# Nanobody variants against the methyltransferase RsmD

Target, 16S rRNA (guanine(966)-N(2))-methyltransferase RsmD from Acidaminococcaceae: MRIITGRARGLQLTTPKNFDVRPTADRVKESVFSIIGSKIIGTQVLDLFAGTGNLGLESWSRGAEGITFIDESRESLRLVQANITKCKADKDCTVIKGNAVNIIERLYKQGKTFDFAFCDPPYNKGWIARIIHALNTYPVLNHGGYLVVERAIHEVVEEMPAAFELVRSEKYGETIVDFIYFNRENIISD

Starting nanobody: QVQLVESGGALVQPGGSLRLSCAASGRTSSIMEMRWYRQAPGKEREWVAYIFSNMGKTLYEDSVKGRFTISRDDARNTVYLQMNSLKPEDTAVYYCAAGRKENIWYELYWGQGTQVTVSS

Computed backbone of the complex, before any changes:
């Protein structure tokens, strides 16, 4: 697992030794960031299920201004921190231990906002629907921002709030990556 | 692809009023909203007001609610910010921005800014 492009191009990320952890494949990551292109430059990025920090650190390497990493696992966050230091990205990164839904609420109450949110949760556990509802209730995404979801092919979100619009899906074998646009005009308040 | 020109910045006394204009040109047909931001000396740029193109919905930052009004003239591709009951803390460079979505991608375009100074 390596950084593909940008400030830390070619840098090998430290990965877990446990084979039960499945980081995003380099080919999938390359495709996702090719679609995003230069839109990542100067943005604030939220990595909701950070793992090794693979997606967040690629974003930083390609020119994102700030990255916030969330994970419940102490071991995952230790790897994230090691990889941040390896990339020399420490001043631009924030690491938060906790449940992604609870942390979204906390970030919202702190007035934090983001242009991209990556959501690569454990498959088939209903996380995607829960994250979308949390972002609708506590909108930390800026208007015109994006939620990028990695999911199993059969884990479909049946009903999305009006503020969220699926604008592109890409299939990589049994994995789907959804690009979801956020329109704040469609948030129903009070 | 979208060019924005602000005008109307001036020196005004506290309690006074001022109207800012932002003229948009270029590829304006896919503009989804127009915005005003401001940046006081030594501070970060902050959001002031939105006006959305579809239904004309407006949003205001709390400190300007009831004093500032955003409006638009679609025929001229121009957005206005009417600022009433001006306070010294409203002193800033005011920036117009336009959000444009083409196909799947959203981009924000910025003007050069206009100076508003509220001082005795």
């Amino acid at each position: 697992m390596r950084i593909i492009t940008g400030r830390a191009r070619g840098l090998q990320l430290t990965t877990p030794k446990n084979f039960d952890v499945r980081p995003t494949a380099d080919r999938v990551k390359e495709s996702v960031f090719s679609i995003i292109g230069s839109k990542i430059i100067g943005t604030q990025v939220l990595d909701l299920f950070a793992g090794t920090g693979n997606l967040g650190l690629e974003s930083w390497s390609r020119g994102a201004e700030g990255i916030t990493f969330i994970d419940e696992s102490r071991e995952s966050l230790r790897l994230v921190q090691a990889n941040i230091t390896k990339c020399k990205a420490d001043k631009d990164c924030t690491v938060i231990k906790g449940n992604a839904v609870n942390i979204i609420e906390r970030l919202y109450k702190q007035g934090k906002t983001f242009d991209f949110a990556f959501c690569d949760p454990p498959y088939n556990k209903g996380w995607i629907a829960r994250i979308i509802h949390a972002l609708n209730t506590y909108p930390v995404l800026n208007h015109g921002g994006y939620l990028v979801v990695e999911r199993a092919i059969h884990e479909v979100v049946e009903e999305m709030p009006a503020a969220f619009e699926l604008v592109r899906s890409e299939k990589y074998g049994e994995t789907i990556v959804d690009f979801i646009y956020f329109n704040r005009e469609n948030i129903i308040s009070d | 692809q979208v060019q924005l020109v602000e005008s109307g910045g001036a020196l005004v006394q506290p309690g006074g009023s001022l109207r800012l204009s932002c003229a948009a040109s270029g590829r304006t047909s896919s503009i989804m909203e127009m915005r005003w931001y401001r940046q006081a000396p030594g501070k970060e740029r902050e959001w002031v007001a939105y006006i959305f193109s579809n239904m004309g919905k407006t949003l205001y930052e709390d400190s300007v609610k009831g004093r500032f009004t955003i409006s638009r003239d679609d025929a001229r591709n121009t957005v206005y910010l009417q600022m009433n009951s001006l306070k010294p803390e409203d002193t800033a460079v005011y920036y117009c921005a336009a959000g444009r979505k083409e196909n799947i991608w959203y981009e924000l375009y910025w003007g050069q800014g206009t100076q508003v100074t509220v001082s005795s």

The site spans a target helix (Ile35, Ile36, Lys39), strands (including Phe116, Tyr146, Val167 and Tyr181) and loops around His143 and Glu185. Numbering is sequential along each chain and follows no antibody scheme.

All structures and outcomes here are computed predictions about the interface, not measurements. Each mutant is made from and compared with the current lead, the best design so far.

## Asparagine in place of Arg35, isoleucine in place of Tyr106

Binder Arg35 grazes target His143. Binder Tyr106 rests against target His143, Gly144 and Tyr181, and its backbone hydrogen-bonds to Tyr146. Do these changes hurt binding?

Prediction: Yes, modelled binding suffers, and no reliable pose emerges. Losing the aromatic ring may matter, but the two changes are not separated.

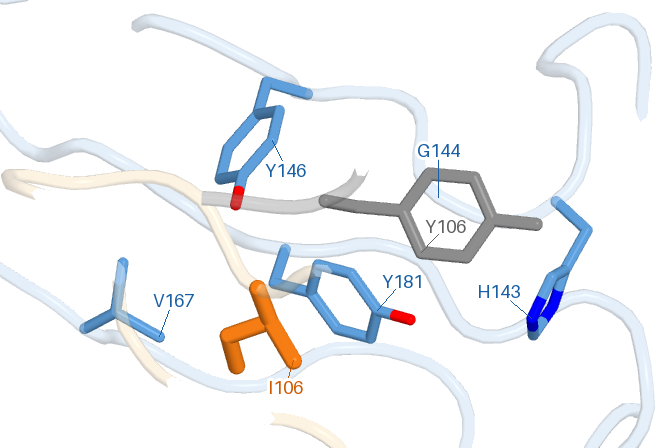
Isoleucine in place of Tyr106 near target His143, Tyr146 and Tyr181, with the old side chain gray, the new orange and the target blue. Each close-up shows one of several predicted models, with close polar atoms joined by dashes; only those that persist from model to model count as bonds in the text.

## Aspartate in place of Met32

Met32, in the binder's CDR1, brushes target Tyr181 and Asn183. Is aspartate worth trying here?

Prediction: Probably not; binding is predicted to fall. The mutant's placement is uncertain, and methionine's faint contacts do not explain the loss.

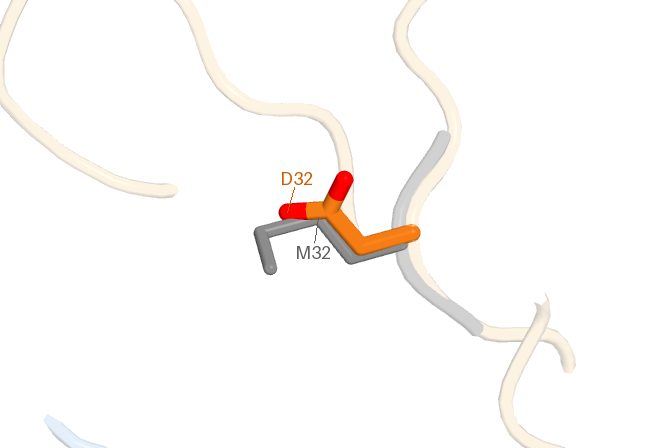
Aspartate in place of Met32, with the old binder laid over the new pose.

## Isoleucine in place of Phe52

Phe52, in CDR2, lies against target His143 and Glu185. In the model, does isoleucine tighten or loosen the complex?

Prediction: It loosens the modelled complex, leaving no dependable pose. A branched side chain may cover this surface less well than a flat ring.

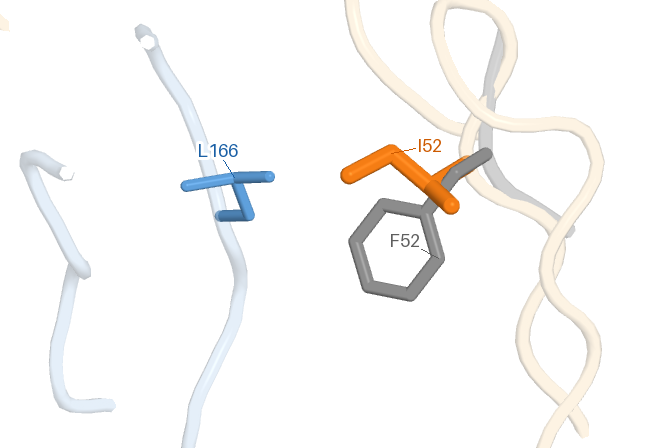
Isoleucine in place of Phe52, with target Leu166 and the old binder superimposed.

## Alanine in place of Glu33, aspartate in place of Glu107

Binder Glu33 touches and hydrogen-bonds to target His143, while binder Glu107 forms a salt bridge with target Lys39. If the binder carried both changes, would binding get stronger?

Prediction: No, it is expected to weaken. The model cannot place this mutant with confidence. Disrupting either polar contact could be responsible.

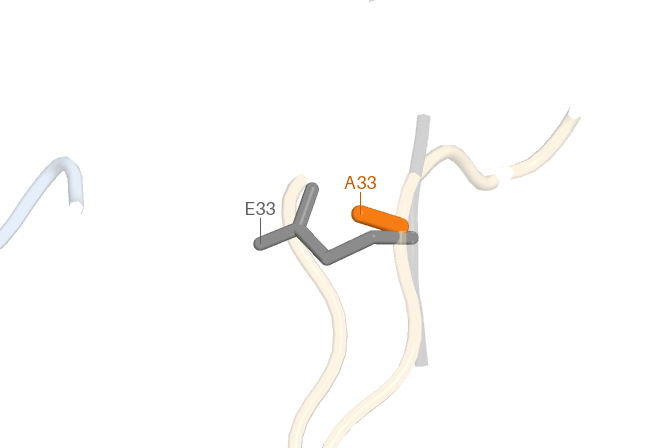
Alanine in place of Glu33, with the old binder overlaid.

## Methionine in place of Glu33, phenylalanine in place of Asn54

Binder Glu33 hydrogen-bonds to target His143, and Asn54 in CDR2 just reaches target Glu185. Do hydrophobic replacements hurt binding?

Prediction: Yes, computed binding drops, with no settled pose. Nonpolar groups may suit these polar partners poorly, though neither change can be blamed individually.

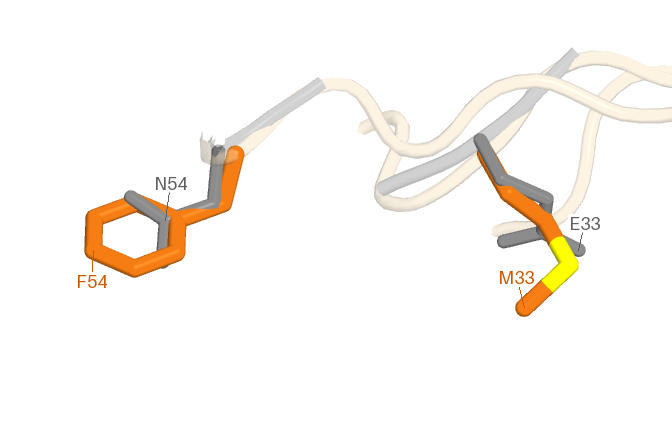
Methionine in place of Glu33 and phenylalanine in place of Asn54, with the old binder overlaid.

## Aspartate in place of Glu107

Glu107, in CDR3, pairs with target Lys39. Is aspartate worth trying by itself?

Prediction: Probably not; weaker binding is expected, and the pose is unresolved. Aspartate keeps the charge but is one carbon shorter, so reach probably matters. This change could also account for the earlier loss alongside Ala33.

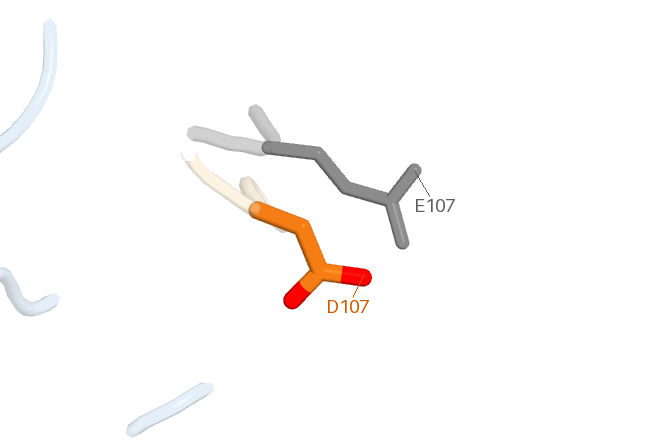
Aspartate in place of Glu107, with the old binder superimposed.

## Tyrosine in place of Leu59

Leu59, in CDR2, lightly touches target Arg184. Does tyrosine tighten or loosen the modelled complex?

Prediction: It loosens it in the model. The larger ring may fit poorly, but there is no trustworthy pose to confirm that.

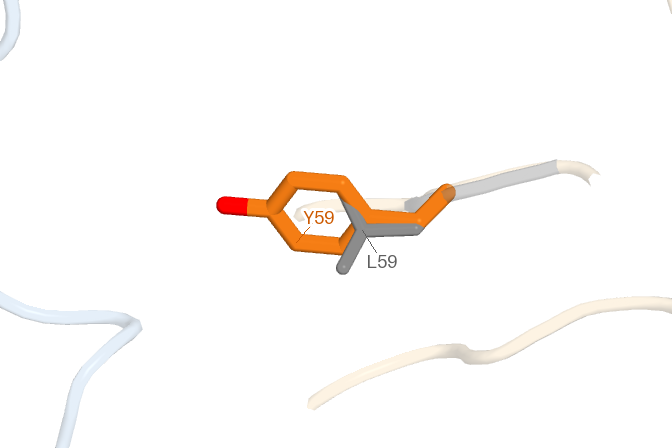
Tyrosine in place of Leu59, with the old binder overlaid.

## Leucine in place of Met32

Binder Met32 makes only glancing contact with target Tyr181 and Asn183. If the binder carried leucine, would binding strengthen?

Prediction: No, predicted binding weakens, and the docking is uncertain. Keeping the position hydrophobic is not enough, and the contacts offer no explanation.

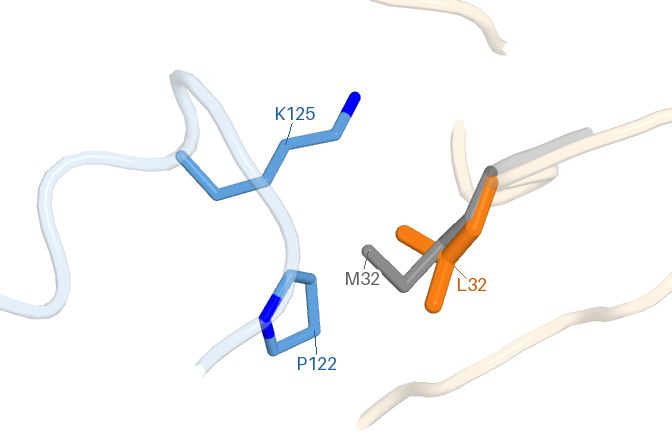
Leucine in place of Met32, with target Pro122 and Lys125 and the old binder overlaid.

## Aspartate in place of both Met32 and Glu33

Binder Met32 skims target Tyr181 and Asn183, while its neighbour Glu33 leans on and hydrogen-bonds to target His143. Do two aspartates hurt binding?

Prediction: No, they help predicted binding, and this mutant becomes the current lead. Asp32 has no steady target contact, while Asp33 keeps the hydrogen bond without the packing. Since Asp32 alone is unfavourable, Asp33 makes the difference in this pairing, perhaps because a shorter acid fits better beside the histidine.

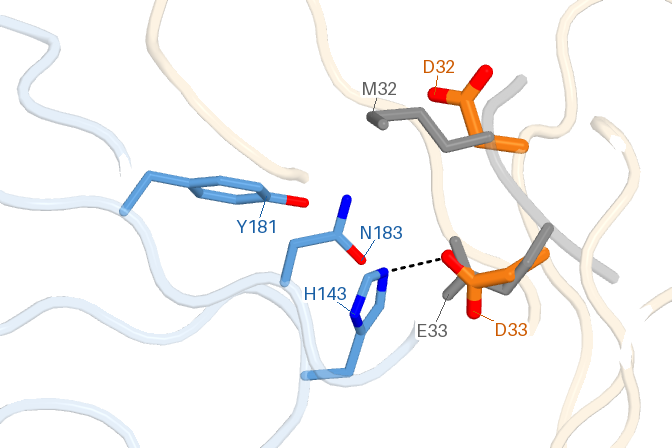
Aspartate in place of Met32 and Glu33, with target His143, Tyr181 and Asn183.

## Serine in place of Met55

Met55, in CDR2, scarcely meets target Glu185. Is serine worth trying?

Prediction: Probably, yes. A gain in binding is predicted, and the change carries forward. Ser55 hydrogen-bonds to Glu185 through both backbone and side chain, suggesting that a small hydroxyl group suits this acid better than a long nonpolar chain. Binder Asp32 also gains a hydrogen bond to target His143, while binder Lys57 stops packing against Glu185.

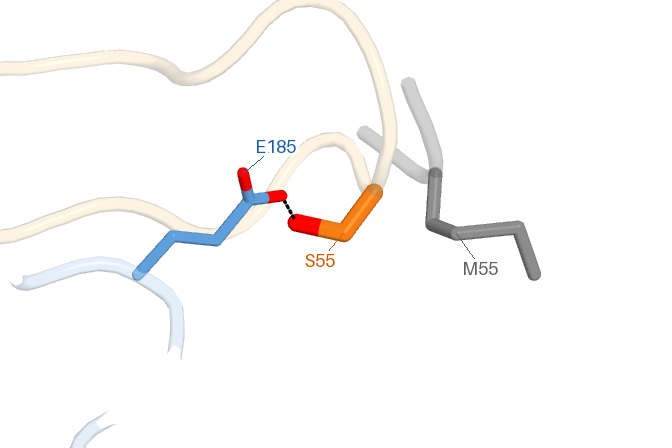
Serine in place of Met55, with target Glu185.

## Leucine in place of Tyr50

Tyr50, in CDR2, sits against target His143. In the model, does leucine tighten or loosen the complex?

Prediction: It tightens the modelled complex greatly, and Leu50 joins the current lead. Leucine still contacts His143, while binder Phe52 gains packing against target Arg184, and binder Ser55 against target Glu185. Hydrogen bonds from binder Asp32 to His143 and from binder Lys57 to the Glu185 backbone disappear. The smaller side chain may let CDR2 settle more snugly, outweighing those losses.

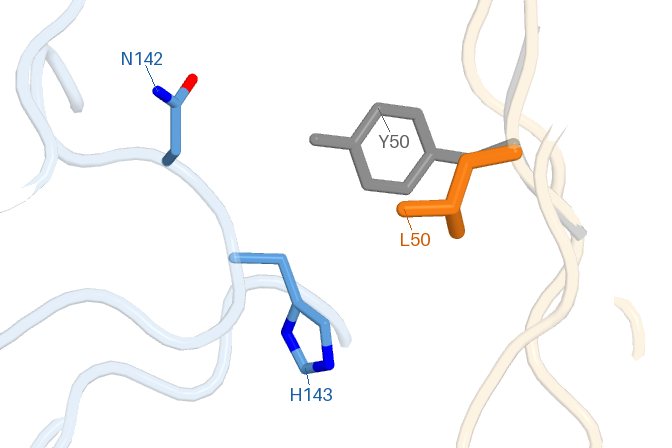
Leucine in place of Tyr50, with target Asn142 and His143.

## Threonine in place of Tyr106

Tyr106, in CDR3, contacts target His143, Gly144 and Tyr181, with a backbone hydrogen bond to Tyr146. If the binder carried threonine, would binding get stronger?

Prediction: No, it is predicted to weaken sharply, with no convincing pose. Threonine retains a hydroxyl but, like isoleucine, probably cannot span the surface that the ring covers.

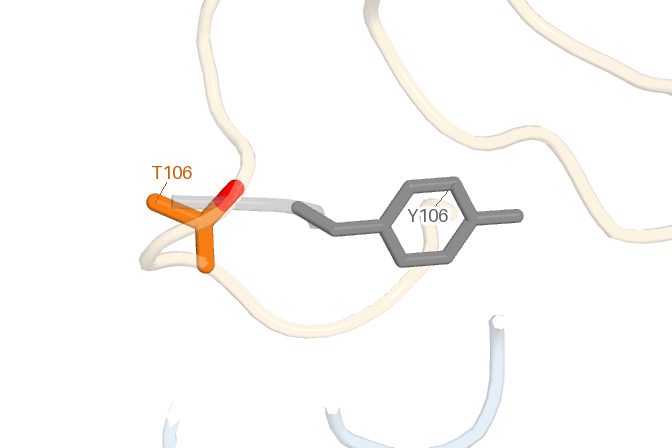
Threonine in place of Tyr106, with the old binder superimposed.

## Threonine in place of Phe52

Binder Phe52 now rests against target His143, Arg184 and Glu185. Does threonine hurt binding?

Prediction: Yes, computed binding falls steeply, and the binder's position becomes uncertain. Together with the isoleucine result, this suggests a need for a broad aromatic face.

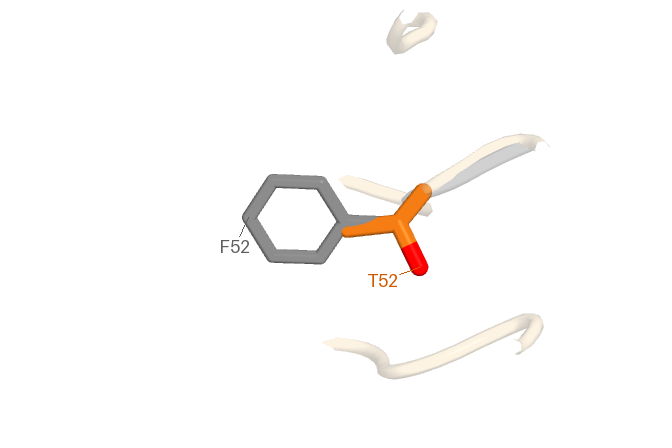
Threonine in place of Phe52, with the old binder overlaid.

## Glycine in place of Ile104

Ile104, in CDR3, nestles against target Val167 and Arg168, and its backbone hydrogen-bonds to Tyr146. Is glycine worth trying?

Prediction: Probably not; binding is expected to decline. The backbone bond survives, but the side-chain packing goes. Binder Trp105 also loses packing against target Ile36 and Phe116, as does binder Ser55 against target Glu185, although binder Asp32 regains its bond to target His143. Isoleucine may both fill space and steady the neighbouring tryptophan, which flexible glycine would do poorly.

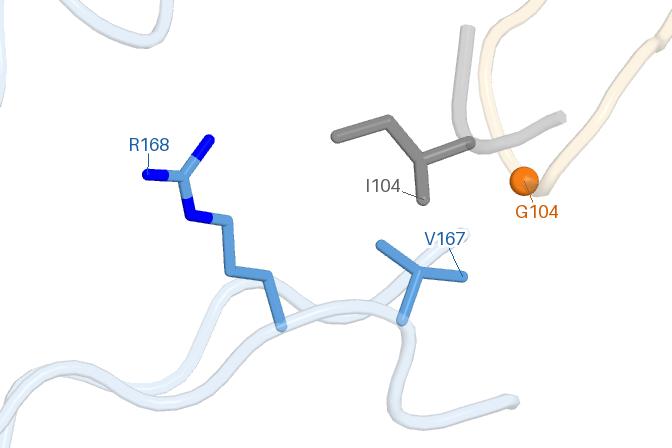
Glycine in place of Ile104, with target Val167 and Arg168.

## Glycine in place of Ile104, proline in place of Tyr106

Both binder residues make backbone hydrogen bonds to target Tyr146. Ile104 also touches target Val167 and Arg168, and Tyr106 touches target His143, Gly144 and Tyr181. Do the changes tighten or loosen the complex?

Prediction: They loosen the modelled complex severely, and no clear pose remains. The loss exceeds that from glycine alone, plausibly because proline removes both the aromatic ring and a backbone hydrogen-bond donor.

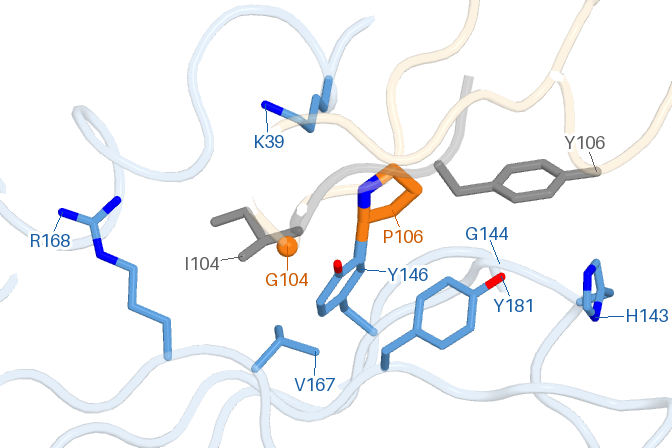
Glycine in place of Ile104 and proline in place of Tyr106, with target residues including His143, Tyr146, Val167 and Tyr181.

## Glutamate in place of Asp33, glycine in place of Ile104

Binder Asp33 hydrogen-bonds to target His143, and binder Ile104 contacts target Tyr146, Val167 and Arg168. If the binder carried both changes, would binding strengthen?

Prediction: No, it is expected to be far weaker. Glu33 bonds to and presses against His143. Gly104 keeps only its backbone bond, and binder Trp105 again loses target Ile36 and Phe116. The drop is larger than with glycine alone, suggesting that the longer acid fits less well despite its added contact.

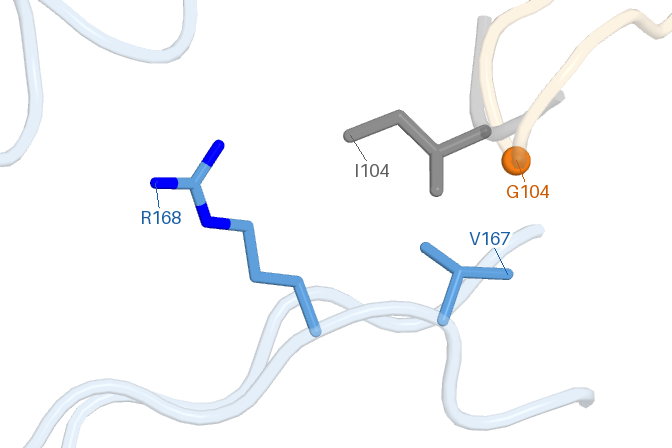
Glycine in place of Ile104 in the double mutant, with target Val167 and Arg168.

## Histidine in place of Arg35

In the current lead, Arg35 of CDR1 hydrogen-bonds to the backbone of target His143. Does histidine hurt binding?

Prediction: Yes, a large loss is predicted. His35 makes no steady target contact, and the pose shifts. Histidine, like the asparagine tried earlier, is probably too short to reach that backbone.

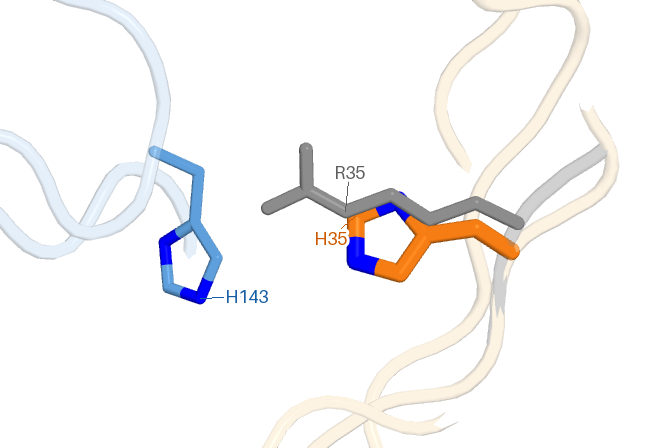
Histidine in place of Arg35, with target His143.

## What does this target want from a binder?

The best design in the series: QVQLVESGGALVQPGGSLRLSCAASGRTSSIDDMRWYRQAPGKEREWVALIFSNSGKTLYEDSVKGRFTISRDDARNTVYLQMNSLKPEDTAVYYCAAGRKENIWYELYWGQGTQVTVSS

It carries Asp32, Asp33, Leu50 and Ser55. Its predicted binding is far better than that of the starting nanobody, and its interface is modelled with confidence.

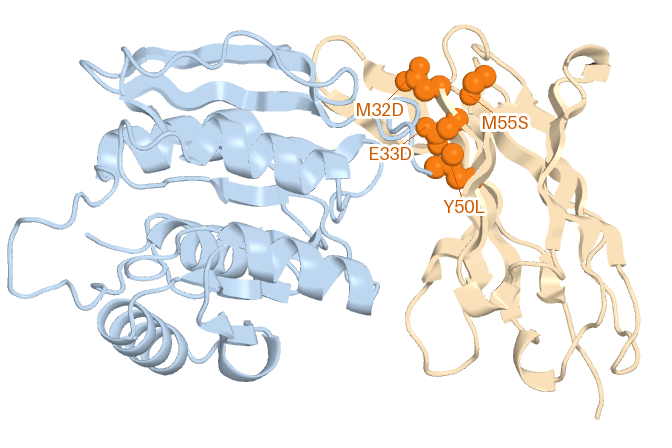
The whole final complex, with the target pale blue, the binder pale orange and side chains that differ from the start as orange spheres.

Around target His143, the predictions favor a short acid at binder position 33, a long hydrogen-bond donor at 35, leucine over tyrosine at 50, and aromatic rings at 52 and 106. Beside target Glu185, they favor a small polar residue at binder position 55. Binder Asp32 shows no benefit of its own.

Along the target's strands and helix, they favor a CDR3 with a hydrophobic side chain at 104, backbone hydrogen bonds to target Tyr146, and glutamate at 107 to reach target Lys39. Binder Trp105 covers a largely hydrophobic patch and binder Lys101 pairs with target Glu165, while framework Glu44 lies near the like-charged target Glu65. No mutant tests those three positions.

The predictions argue against removing the rings at binder positions 52 and 106, shortening Arg35 or Glu107, putting glycine at 104, or enlarging Leu59 to tyrosine. Side-chain length appears to matter even when charge is unchanged: the model prefers aspartate at 33 but glutamate at 107.